Antibody variants against a bacterial DUF1858 domain-containing protein

The site on this bacterial DUF1858 domain-containing protein poses a problem of mixed chemistry. Its helices and loops place aliphatic and aromatic side chains beside hydroxyls, histidines and charged groups, so a binder has to cover nonpolar surface without leaving polar groups buried and unpaired. The binder here is an antibody Fv. Every complex described is a model, and every outcome is a prediction drawn from those models, with nothing measured.

Target sequence: MKITKDMVVEDVLSKYPETLDVFAKQGHCFGLLANPVARKSLAKLVTVETACKLHFIDLEKLLRELNEAVGKK

Starting design: VH: QVQLVQSGAEVKKPGASVKVSCKASGYTFTDYWINWVRQAPRQGLEWMGMINPNDGETRYAQKFKDRVTMTRDTSTSTVYMELSSLRSEDTAVYYCARLVSWGEPDPGRSYWGQGTLVTVSS VL: DIVMTQTPLSLSVTPGQPASISCRSSESLVGEDGISLLYWYLHKPGQPPQLLIYLASFRASGVPDRFSGSGSGTDFTLKISRVEAEDVGVYYCMQILQEPLTFGGGTKVEIK

Modelled complex:
């Protein structure tokens, strides 16, 4: 897997810009990641796992979708 | 402005059910889980469960799992919490809330309804 | 369930003096990112609870800088550098690491 639960959200978005749409599908609060100011705040602090806990999101499902998005290249 | 407006106070007898409504406005209703938290007299806060308004998924605290039902109506932007088989210890103020948000421009904000007093007495 | 234990149960504070509230969790709340899934709320009579601190140490929007949170893992502290009359109420810590979400028992802060 290219993307793991322990990766910081901003690092995922920087390395794989195509993942922004996968995050945004989870809800409006993730849609704020399209705002560069918002990406410079909490997205630099939290891992994918912590973000899922904060928003009550299924971690395994999100990881699967994120990795599918980057697998398409 | 984000608002959560709850239905009015209720008086119930033991064994009855109560259904409290929570109408959301000022944001996209389906984007955030709604939590239910109660406080009995002279007691602390107690989480009961939550509902995802997008798909209706619910998660209940085990203590309430057999007595609580949470539903939503996306056409009215309203969630409902129904508690059955009421006991005197269920006397409490019941709150709906968006407990957590993440990201700008809404970092660390939470939004709560005004509370609904439910009194259970014989 | 994660048990959250607050001390003291109550504080009586002279206006302008500091206050400190402790919260301990029965399990570690810190993840690999160093973020602790711990929140602080203030509940004033007649009002819904208001968020003060999220993720152990970040002040919520509109919260004065006299409030600060610290700690990690299982031990957390909320400090008020100078207590004001508007700070009266019951303070609660809350964890969101696992369901059910659980609160501490509360700490009542009063002005003497």
């Amino acid at each position: 897997m290219k993307i793991t639960k322990d990766m910081v959200v901003e690092d995922v978005l920087s390395k794989y810009p195509e993942t922004l749409d996968v995050f945004a599908k989870q809800g409006h609060c993730f849609g704020l990641l399209a705002n560069p100011v918002a990406r410079k705040s909490l997205a630099k602090l939290v891992t994918v796992e912590t973000a899922c806990k904060l928003h009550f999101i299924d971690l395994e499902k999100l990881l699967r979708e994120l990795n599918e998005a980057v697998g398409k290249k | 402005q984000v608002q959560l407006v709850q239905s009015g106070a209720e008086v119930k007898k033991p064994g009855a059910s109560v259904k409290v409504s929570c109408k959301a406005s000022g944001y996209t209703f389906t984007d955030y889980w709604i939590n239910w938290v109660r406080q009995a007299p002279r007691q602390g806060l107690e989480w009961m469960g939550m509902i995802n308004p997008n798909d209706g998924e619910t998660r209940y605290a085990q203590k309430f799992k057999d007595r609580v039902t949470m539903t939503r109506d996306t056409s009215t932007s309203t969630v409902y919490m129904e508690l059955s088989s009421l006991r005197s210890e269920d006397t409490a103020v019941y709150y709906c809330a968006r407990l957590v948000s993440w990201g700008e421009p809404d970092p660390g904000r939470s939004y709560w309804g005004q509370g609904t007093l439910v009194t259970v007495s014989s | 369930d994660i048990v959250m234990t607050q001390t003291p149960l109550s504080l009586s504070v002279t206006p302008g003096q500091p206050a400190s509230i402790s919260c301990r969790s029965s399990e570690s709340l810190v993840g690999e990112d160093g973020i602790s899934l711990l929140y602080w709320y203030l509940h004033k009579p007649g009002q819904p609870p208001q968020l003060l601190i999220y993720l152990a140490s970040f002040r919520a929007s509109g919260v004065p800088d006299r409030f600060s949170g610290s700690g990690s893992g299982t031990d957390f502290t909320l400090k008020i550098s100078r207590v004001e009359a508007e700070d009266v109420g019951v303070y609660y810590c809350m964890q969101i690491l696992q369901e059910p979400l659980t609160f501490g028992g509360g700490t009542k802060v009063e002005i003497k």

Residues are numbered sequentially along each chain, and binder residues are marked heavy or light.

The first step, heavy Glu104Leu + light Asp33His, is expected to hurt binding severely. In the starting design, light Asp33 in CDR-L1 lies against target Val46 and Thr47 and hydrogen bonds to the Thr47 backbone and the Thr47 and Thr50 side chains. Heavy Glu104 in CDR-H3 only grazes target Leu32, Val37 and Ala38. The variant cannot be placed reliably on the target. Disrupted hydrogen bonding seems the likelier cause, though the pair does not separate the two effects.

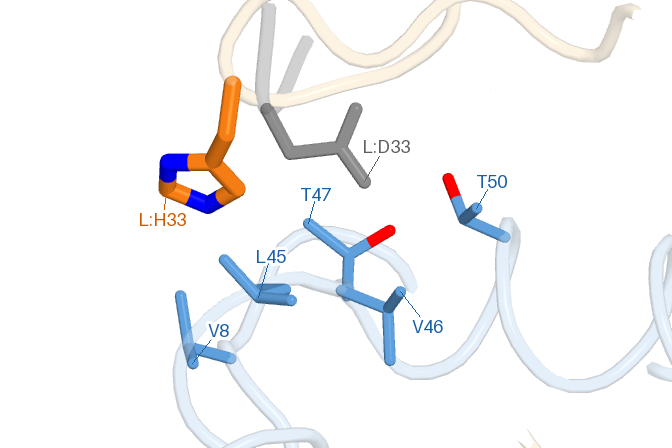
Light Asp33His is shown near target Val46, Thr47 and Thr50, with the old side chain gray, the new one orange and target residues blue. Throughout, dashed lines are the polar contacts of just the one model drawn; only those that persist from model to model count as bonds in the text.

Heavy Trp33Val + light Phe58Gly is expected to make little difference. Valine keeps the contact that the CDR-H1 tryptophan makes with target Phe56, while glycine in CDR-L2 gives up the contact with target Leu45. Light Asp33 gains packing against target Thr50. Neither aromatic ring appears essential in this setting, and the starting design is retained.

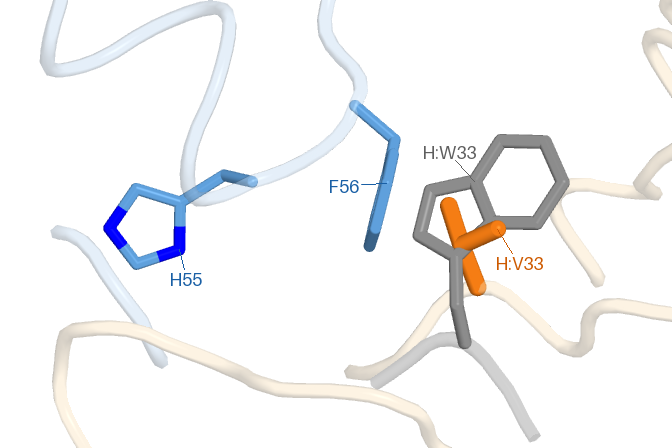
Heavy Trp33Val is shown beside target His55 and Phe56.

On its own, light Asp33Ser is expected to hurt badly. The model finds no dependable binding arrangement. Serine can hydrogen bond, but it is shorter than aspartate and uncharged, so it probably cannot span target Thr47 and Thr50 as the carboxylate does.

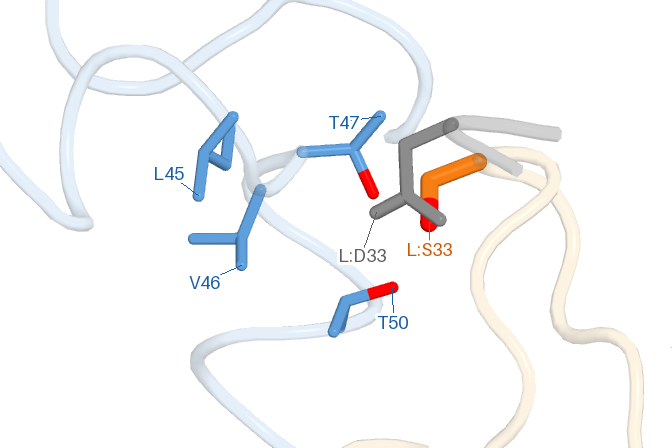
Light Asp33Ser is laid onto the earlier design's pose, near target Val46, Thr47 and Thr50.

Light Ile96Trp is also expected to hurt a great deal. The CDR-L3 isoleucine rests against target Leu54, and with tryptophan the complex is too uncertain to assign contacts. A plausible reading is that the indole is too bulky for the space beside that leucine.

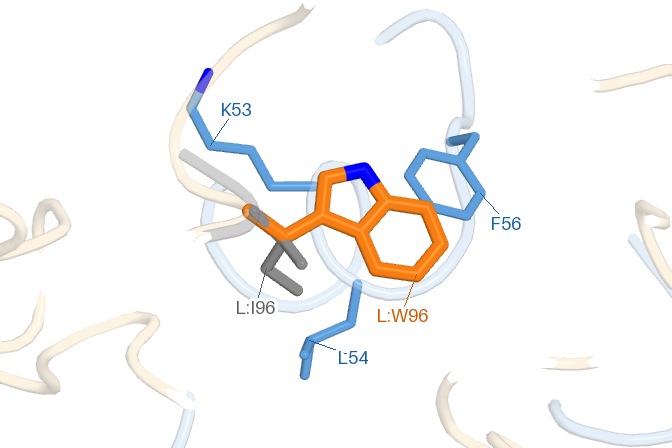
Light Ile96Trp is overlaid on the earlier design's pose with target Lys53, Leu54 and Phe56.

The next step pairs heavy Asp31Thr + light Leu101Val and is expected to hurt. Heavy Asp31 originally contacts target His28, and light Leu101 contacts target Phe56. Both replacements branch close to the backbone and might fit these neighbors less well, but the variant has no trustworthy placement to show which is responsible.

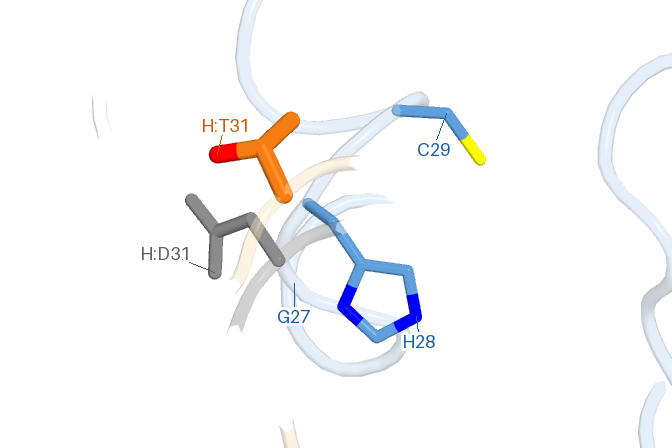
Heavy Asp31Thr appears with target Gly27, His28 and Cys29.

Heavy Trp102Leu + heavy Gly103Phe is expected to help. Beforehand, the CDR-H3 tryptophan covers target Phe30, Leu33, Leu42, Ala43 and His55, while the glycine just brushes Leu32. Afterward, heavy Phe103 takes over much of the tryptophan's surface, contacting target Cys29, Phe30, Leu33, Ala43, Ala51 and His55. Heavy Leu102 settles against target Leu42, Val46, Ala51, Leu54 and His55, with a hydrogen bond from its backbone to that histidine. Heavy Pro107 also gains contact with target Leu42, although the light Leu97 backbone loses its hydrogen bond to target Lys53.

Two adjacent hydrophobic side chains seem to fill this largely nonpolar pocket better than one large ring next to a glycine. The credit belongs to the pair, and both are carried forward in the best design so far.

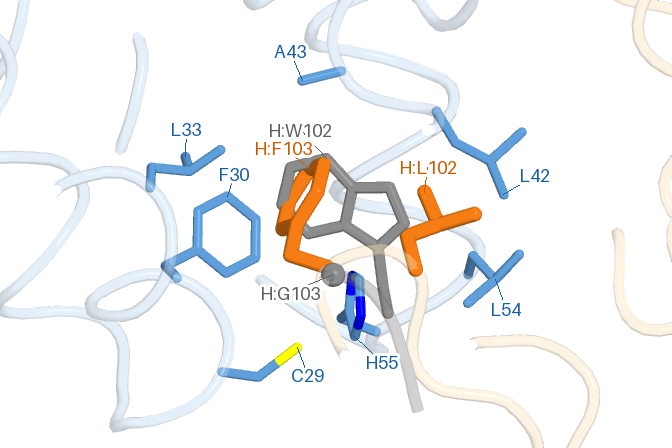
Heavy Trp102Leu + heavy Gly103Phe is shown among target Cys29, Phe30, Leu33, Leu42, Ala43, Leu54 and His55.

Against that design, heavy Leu102Ile + heavy Phe103Ala is expected to hurt. Isoleucine keeps most of the leucine's contacts and adds target Phe30 and a backbone hydrogen bond to target Ser41. Alanine, however, reaches only target Cys29 and Leu32. Removing the ring probably leaves the pocket underfilled, though the altered branching next door may contribute.

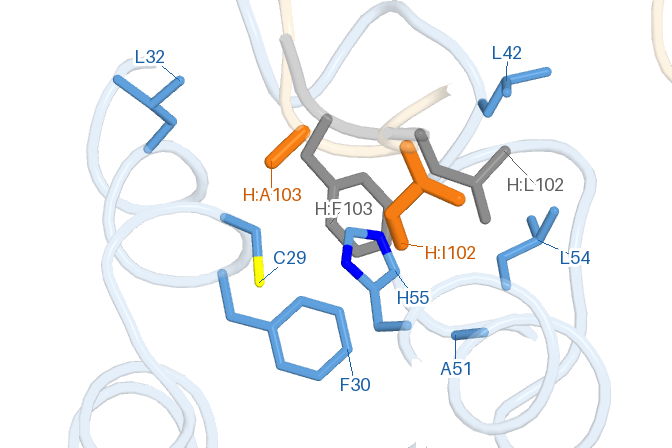
Heavy Leu102Ile + heavy Phe103Ala is shown with target Cys29, Phe30, Leu32, Leu42, Leu54 and His55.

A single substitution in CDR-L1, light Glu32Ala, is expected to help. Both the glutamate and the alanine contact target Asp6, so the benefit does not trace to a new partner. More likely it comes from removing a negative charge beside another carboxylate. Light Ala32 joins the best design so far.

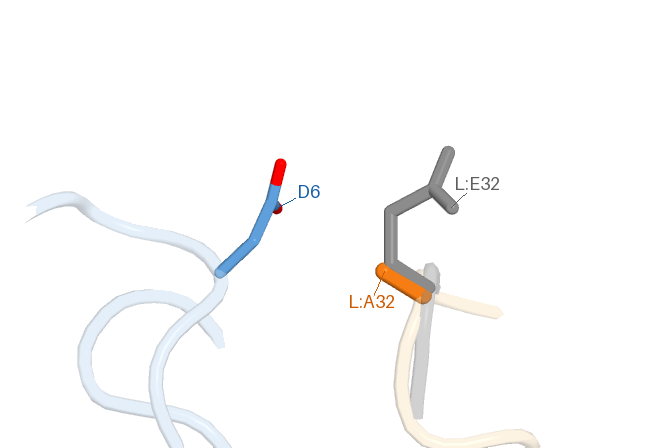
Light Glu32Ala is shown next to target Asp6.

Heavy Leu102Glu is expected to hurt binding. Where leucine nestles among target Leu42, Val46, Ala51, Leu54 and His55, glutamate only skims Leu42 and His55. Heavy Tyr32 gains contact with target His28, but heavy Trp33 loses a hydrogen bond to the target His55 backbone and light Leu101 leaves target Phe56. The cost of stripping water from a carboxylate in such nonpolar surroundings would account for the result.

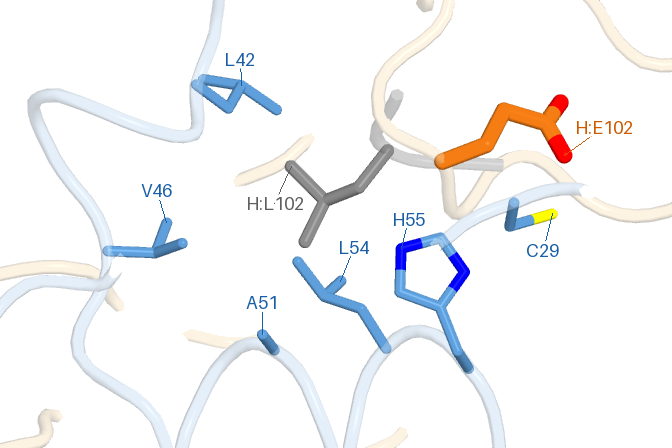
Heavy Leu102Glu appears among target Leu42, Val46, Ala51, Leu54 and His55.

Together, heavy Asn52Thr + light Leu55Phe are expected to hurt sharply. In CDR-H2, the asparagine's hydrogen bond to target His28 gives way to simple packing. In CDR-L2, the phenylalanine presses on target Leu42 and Leu54, where leucine had only a glancing contact with Leu54. Elsewhere, heavy Phe103 loses target Ala51, light Ile35 loses target Thr50, and light Phe58 loses target Leu42. The larger ring may nudge its neighbors out of place, the missing hydrogen bond may matter, or both.

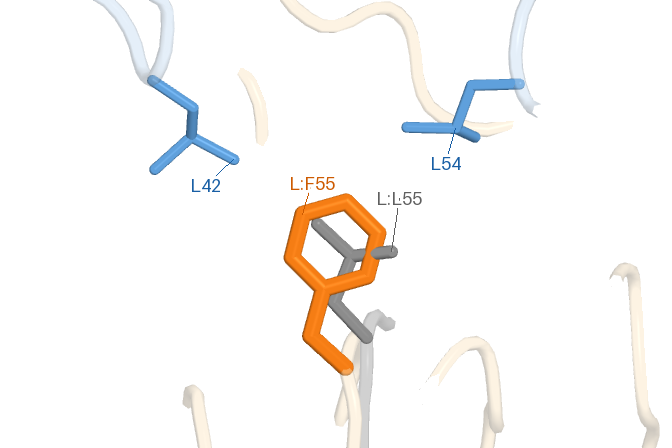
Light Leu55Phe is shown with target Leu42 and Leu54.

Heavy Phe103Ile, made alone, is expected to hurt. In the best design so far, the ring reaches target Val9, Cys29, Phe30, Leu33, Ala43, Val46 and Ala51. Isoleucine meets only target Cys29, Leu32 and Leu33, and light Phe58 again loses target Leu42. Hydrophobicity alone appears insufficient here: the pocket seems to need the length and flat shape of the ring.

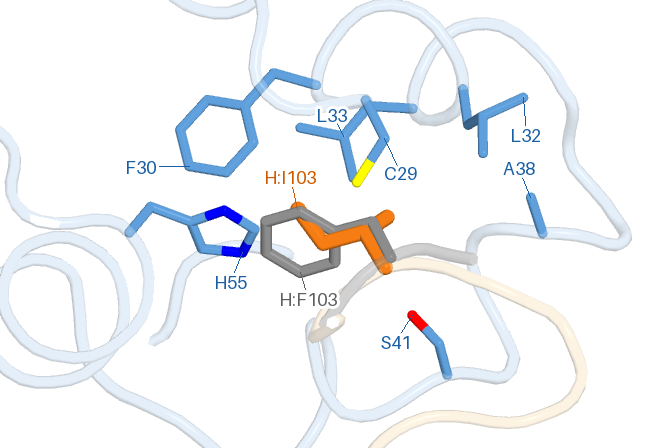
Heavy Phe103Ile is shown near target Cys29, Phe30, Leu32 and Leu33.

In CDR-L3, light Ile96Leu + light Glu99Thr is expected to help. Leucine maintains the contact with target Leu54, and threonine sits against target Phe56, which the glutamate scarcely reached. A small neutral side chain plausibly suits that aromatic surface better than a carboxylate, but neither substitution is isolated. The pair is carried forward, even though heavy Leu102 loses its backbone hydrogen bond to target His55 and light Leu37 loses contact with target Lys53.

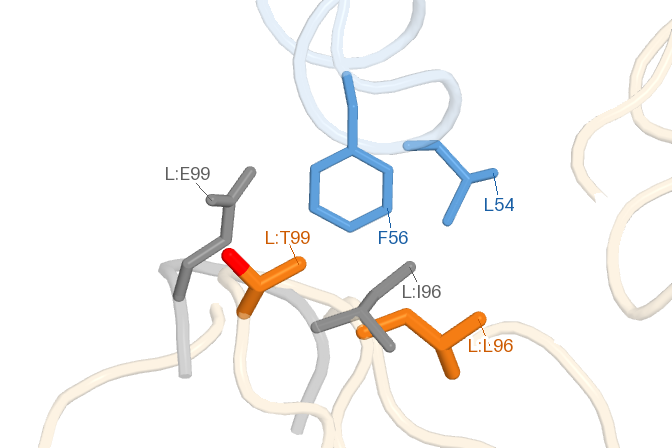
Light Ile96Leu + light Glu99Thr is shown beside target Leu54 and Phe56.

Heavy Leu102Phe + light Asp33Leu is expected to hurt greatly, and no credible complex emerges. A leucine side chain cannot make the aspartate's hydrogen bonds to target Thr47 and Thr50, and the earlier serine result suggests that this loss could be enough. The step therefore says little about whether a ring at heavy position 102 fits against target Leu42 and Leu54.

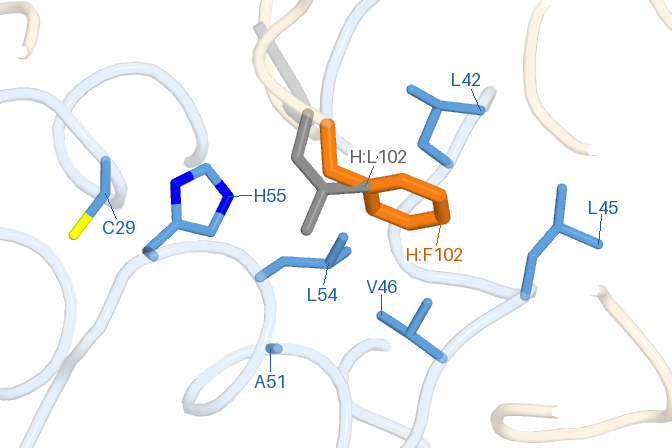
Heavy Leu102Phe appears with target Leu42, Val46, Ala51, Leu54 and His55.

Light Leu96Val is expected to leave binding about the same. The shorter side chain lets go of target Leu54 and makes only faint contact with target Lys53 and Phe56. Meanwhile, heavy Ser101 gains target Cys29, heavy Leu102 recovers its backbone hydrogen bond to target His55, and heavy Phe103 loses contact with that histidine. This light chain position seems to tolerate shrinking much better than a large increase in bulk. Light Leu96 stays.

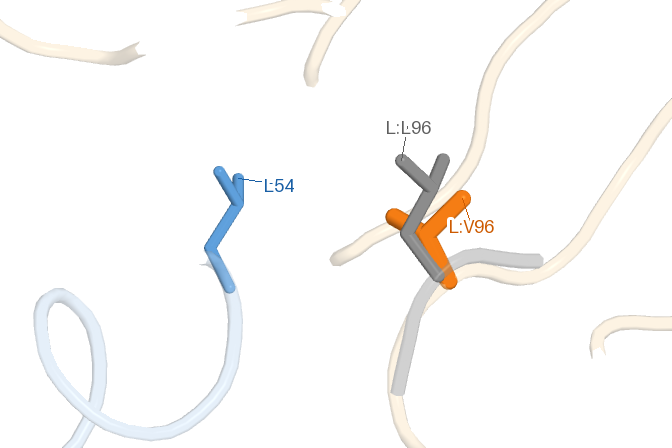
Light Leu96Val is shown with target Leu54.

Combining heavy Glu104Tyr + light Asp33Ser is expected to hurt severely. The glutamate had rested on target Leu32 and the aspartate had bonded to target Thr47 and Thr50, but the variant's placement is unresolved. Since the serine alone was highly damaging in the starting design, the tyrosine cannot be judged from this pair.

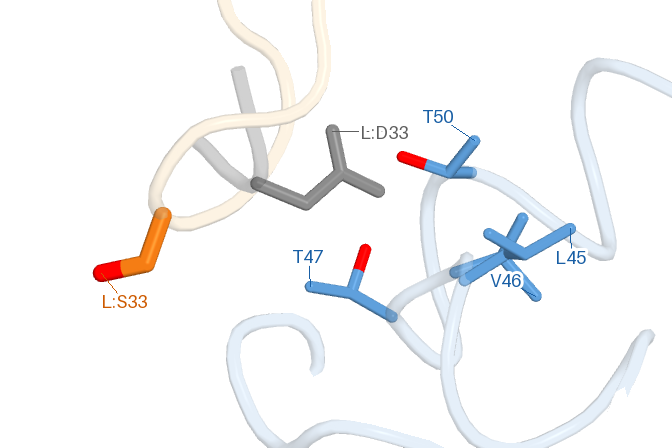
Light Asp33Ser is shown near target Leu45, Val46, Thr47 and Thr50.

Heavy Phe103Gly + heavy Pro105Phe is expected to hurt. Glycine keeps only marginal contact with target Cys29 and Leu32, and neighboring heavy Leu102 loses target Val46 and Ala51. The new phenylalanine lies on target Leu32 and Ala38, where proline had no lasting contact, and heavy Glu104 also picks up target Ala38. A ring farther along the loop apparently does not make up for vacating the pocket.

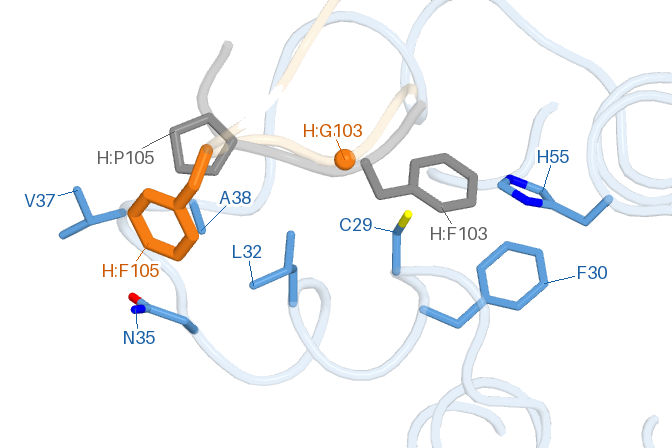
Heavy Phe103Gly + heavy Pro105Phe is shown with target Cys29, Phe30, Leu32, Val37 and Ala38.

Light Asp33Asn is expected to hurt badly, and the model no longer settles on a binding arrangement. Asparagine has nearly the shape of aspartate, but it lacks the charge and replaces an accepting oxygen with a donating amide group. This suggests that the target Thr47 backbone and the Thr47 and Thr50 hydroxyls call for a charged acceptor, which similar size and polarity cannot supply.

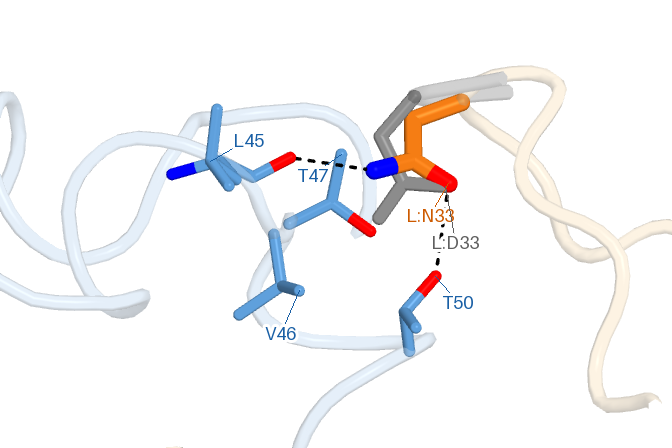
Light Asp33Asn appears beside target Val46, Thr47 and Thr50.

Little change is expected from heavy Met50Leu. Either side chain lies against target Phe56, so the two hydrophobic residues of similar size seem interchangeable. New contacts from light Leu37 to target Lys53 and from light Leu55 to target Leu54 bring no clear benefit, and the methionine is kept.

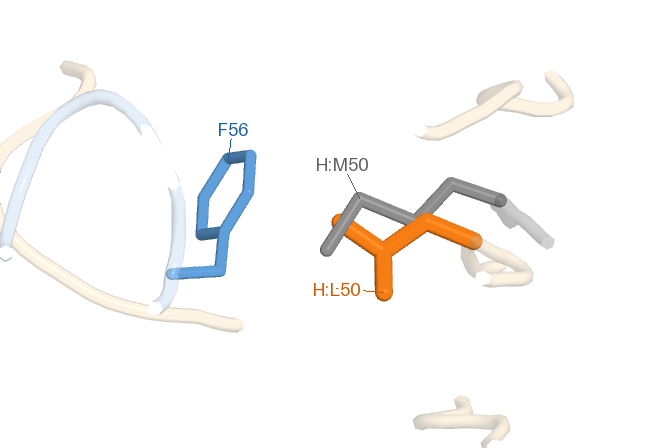
Heavy Met50Leu is shown next to target Phe56.

The best design overall carries heavy Trp102Leu + heavy Gly103Phe + light Glu32Ala + light Ile96Leu + light Glu99Thr. It is predicted to bind far better than the starting design, and its interface is modeled with confidence.

Final design: VH: QVQLVQSGAEVKKPGASVKVSCKASGYTFTDYWINWVRQAPRQGLEWMGMINPNDGETRYAQKFKDRVTMTRDTSTSTVYMELSSLRSEDTAVYYCARLVSLFEPDPGRSYWGQGTLVTVSS VL: DIVMTQTPLSLSVTPGQPASISCRSSESLVGADGISLLYWYLHKPGQPPQLLIYLASFRASGVPDRFSGSGSGTDFTLKISRVEAEDVGVYYCMQLLQTPLTFGGGTKVEIK

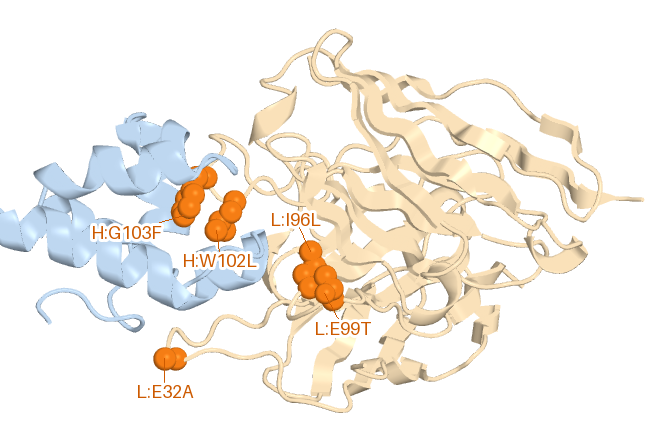
The whole final complex is shown with the target pale blue, the binder pale orange and the side chains that differ from the start as orange spheres.

The predictions favor a binder that joins a precise polar anchor to a well-filled hydrophobic pocket. The anchor is light Asp33, hydrogen bonded to target Thr47 and Thr50; every variant lacking it fares much worse, even with asparagine. The pocket is best served by an aliphatic side chain and an aromatic one together: heavy Leu102 against target Leu42, Val46 and Leu54, and heavy Phe103 reaching target Val9, Phe30, Leu33 and Ala43.

Around this core, the predictions favor a small neutral residue at light 32 near target Asp6 and a modest aliphatic one at light 96. Target Phe56 is covered by heavy Trp33, Met50 and Arg59 and light Thr99 and Leu101, with some latitude at heavy 33 and 50. The things to avoid are replacing the anchoring carboxylate, placing a negative charge at heavy 102 or light 32, removing the ring at heavy 103, and putting tryptophan at light 96. Heavy Asn52Thr + light Leu55Phe and heavy Asp31Thr + light Leu101Val are also disfavored, though only as pairs.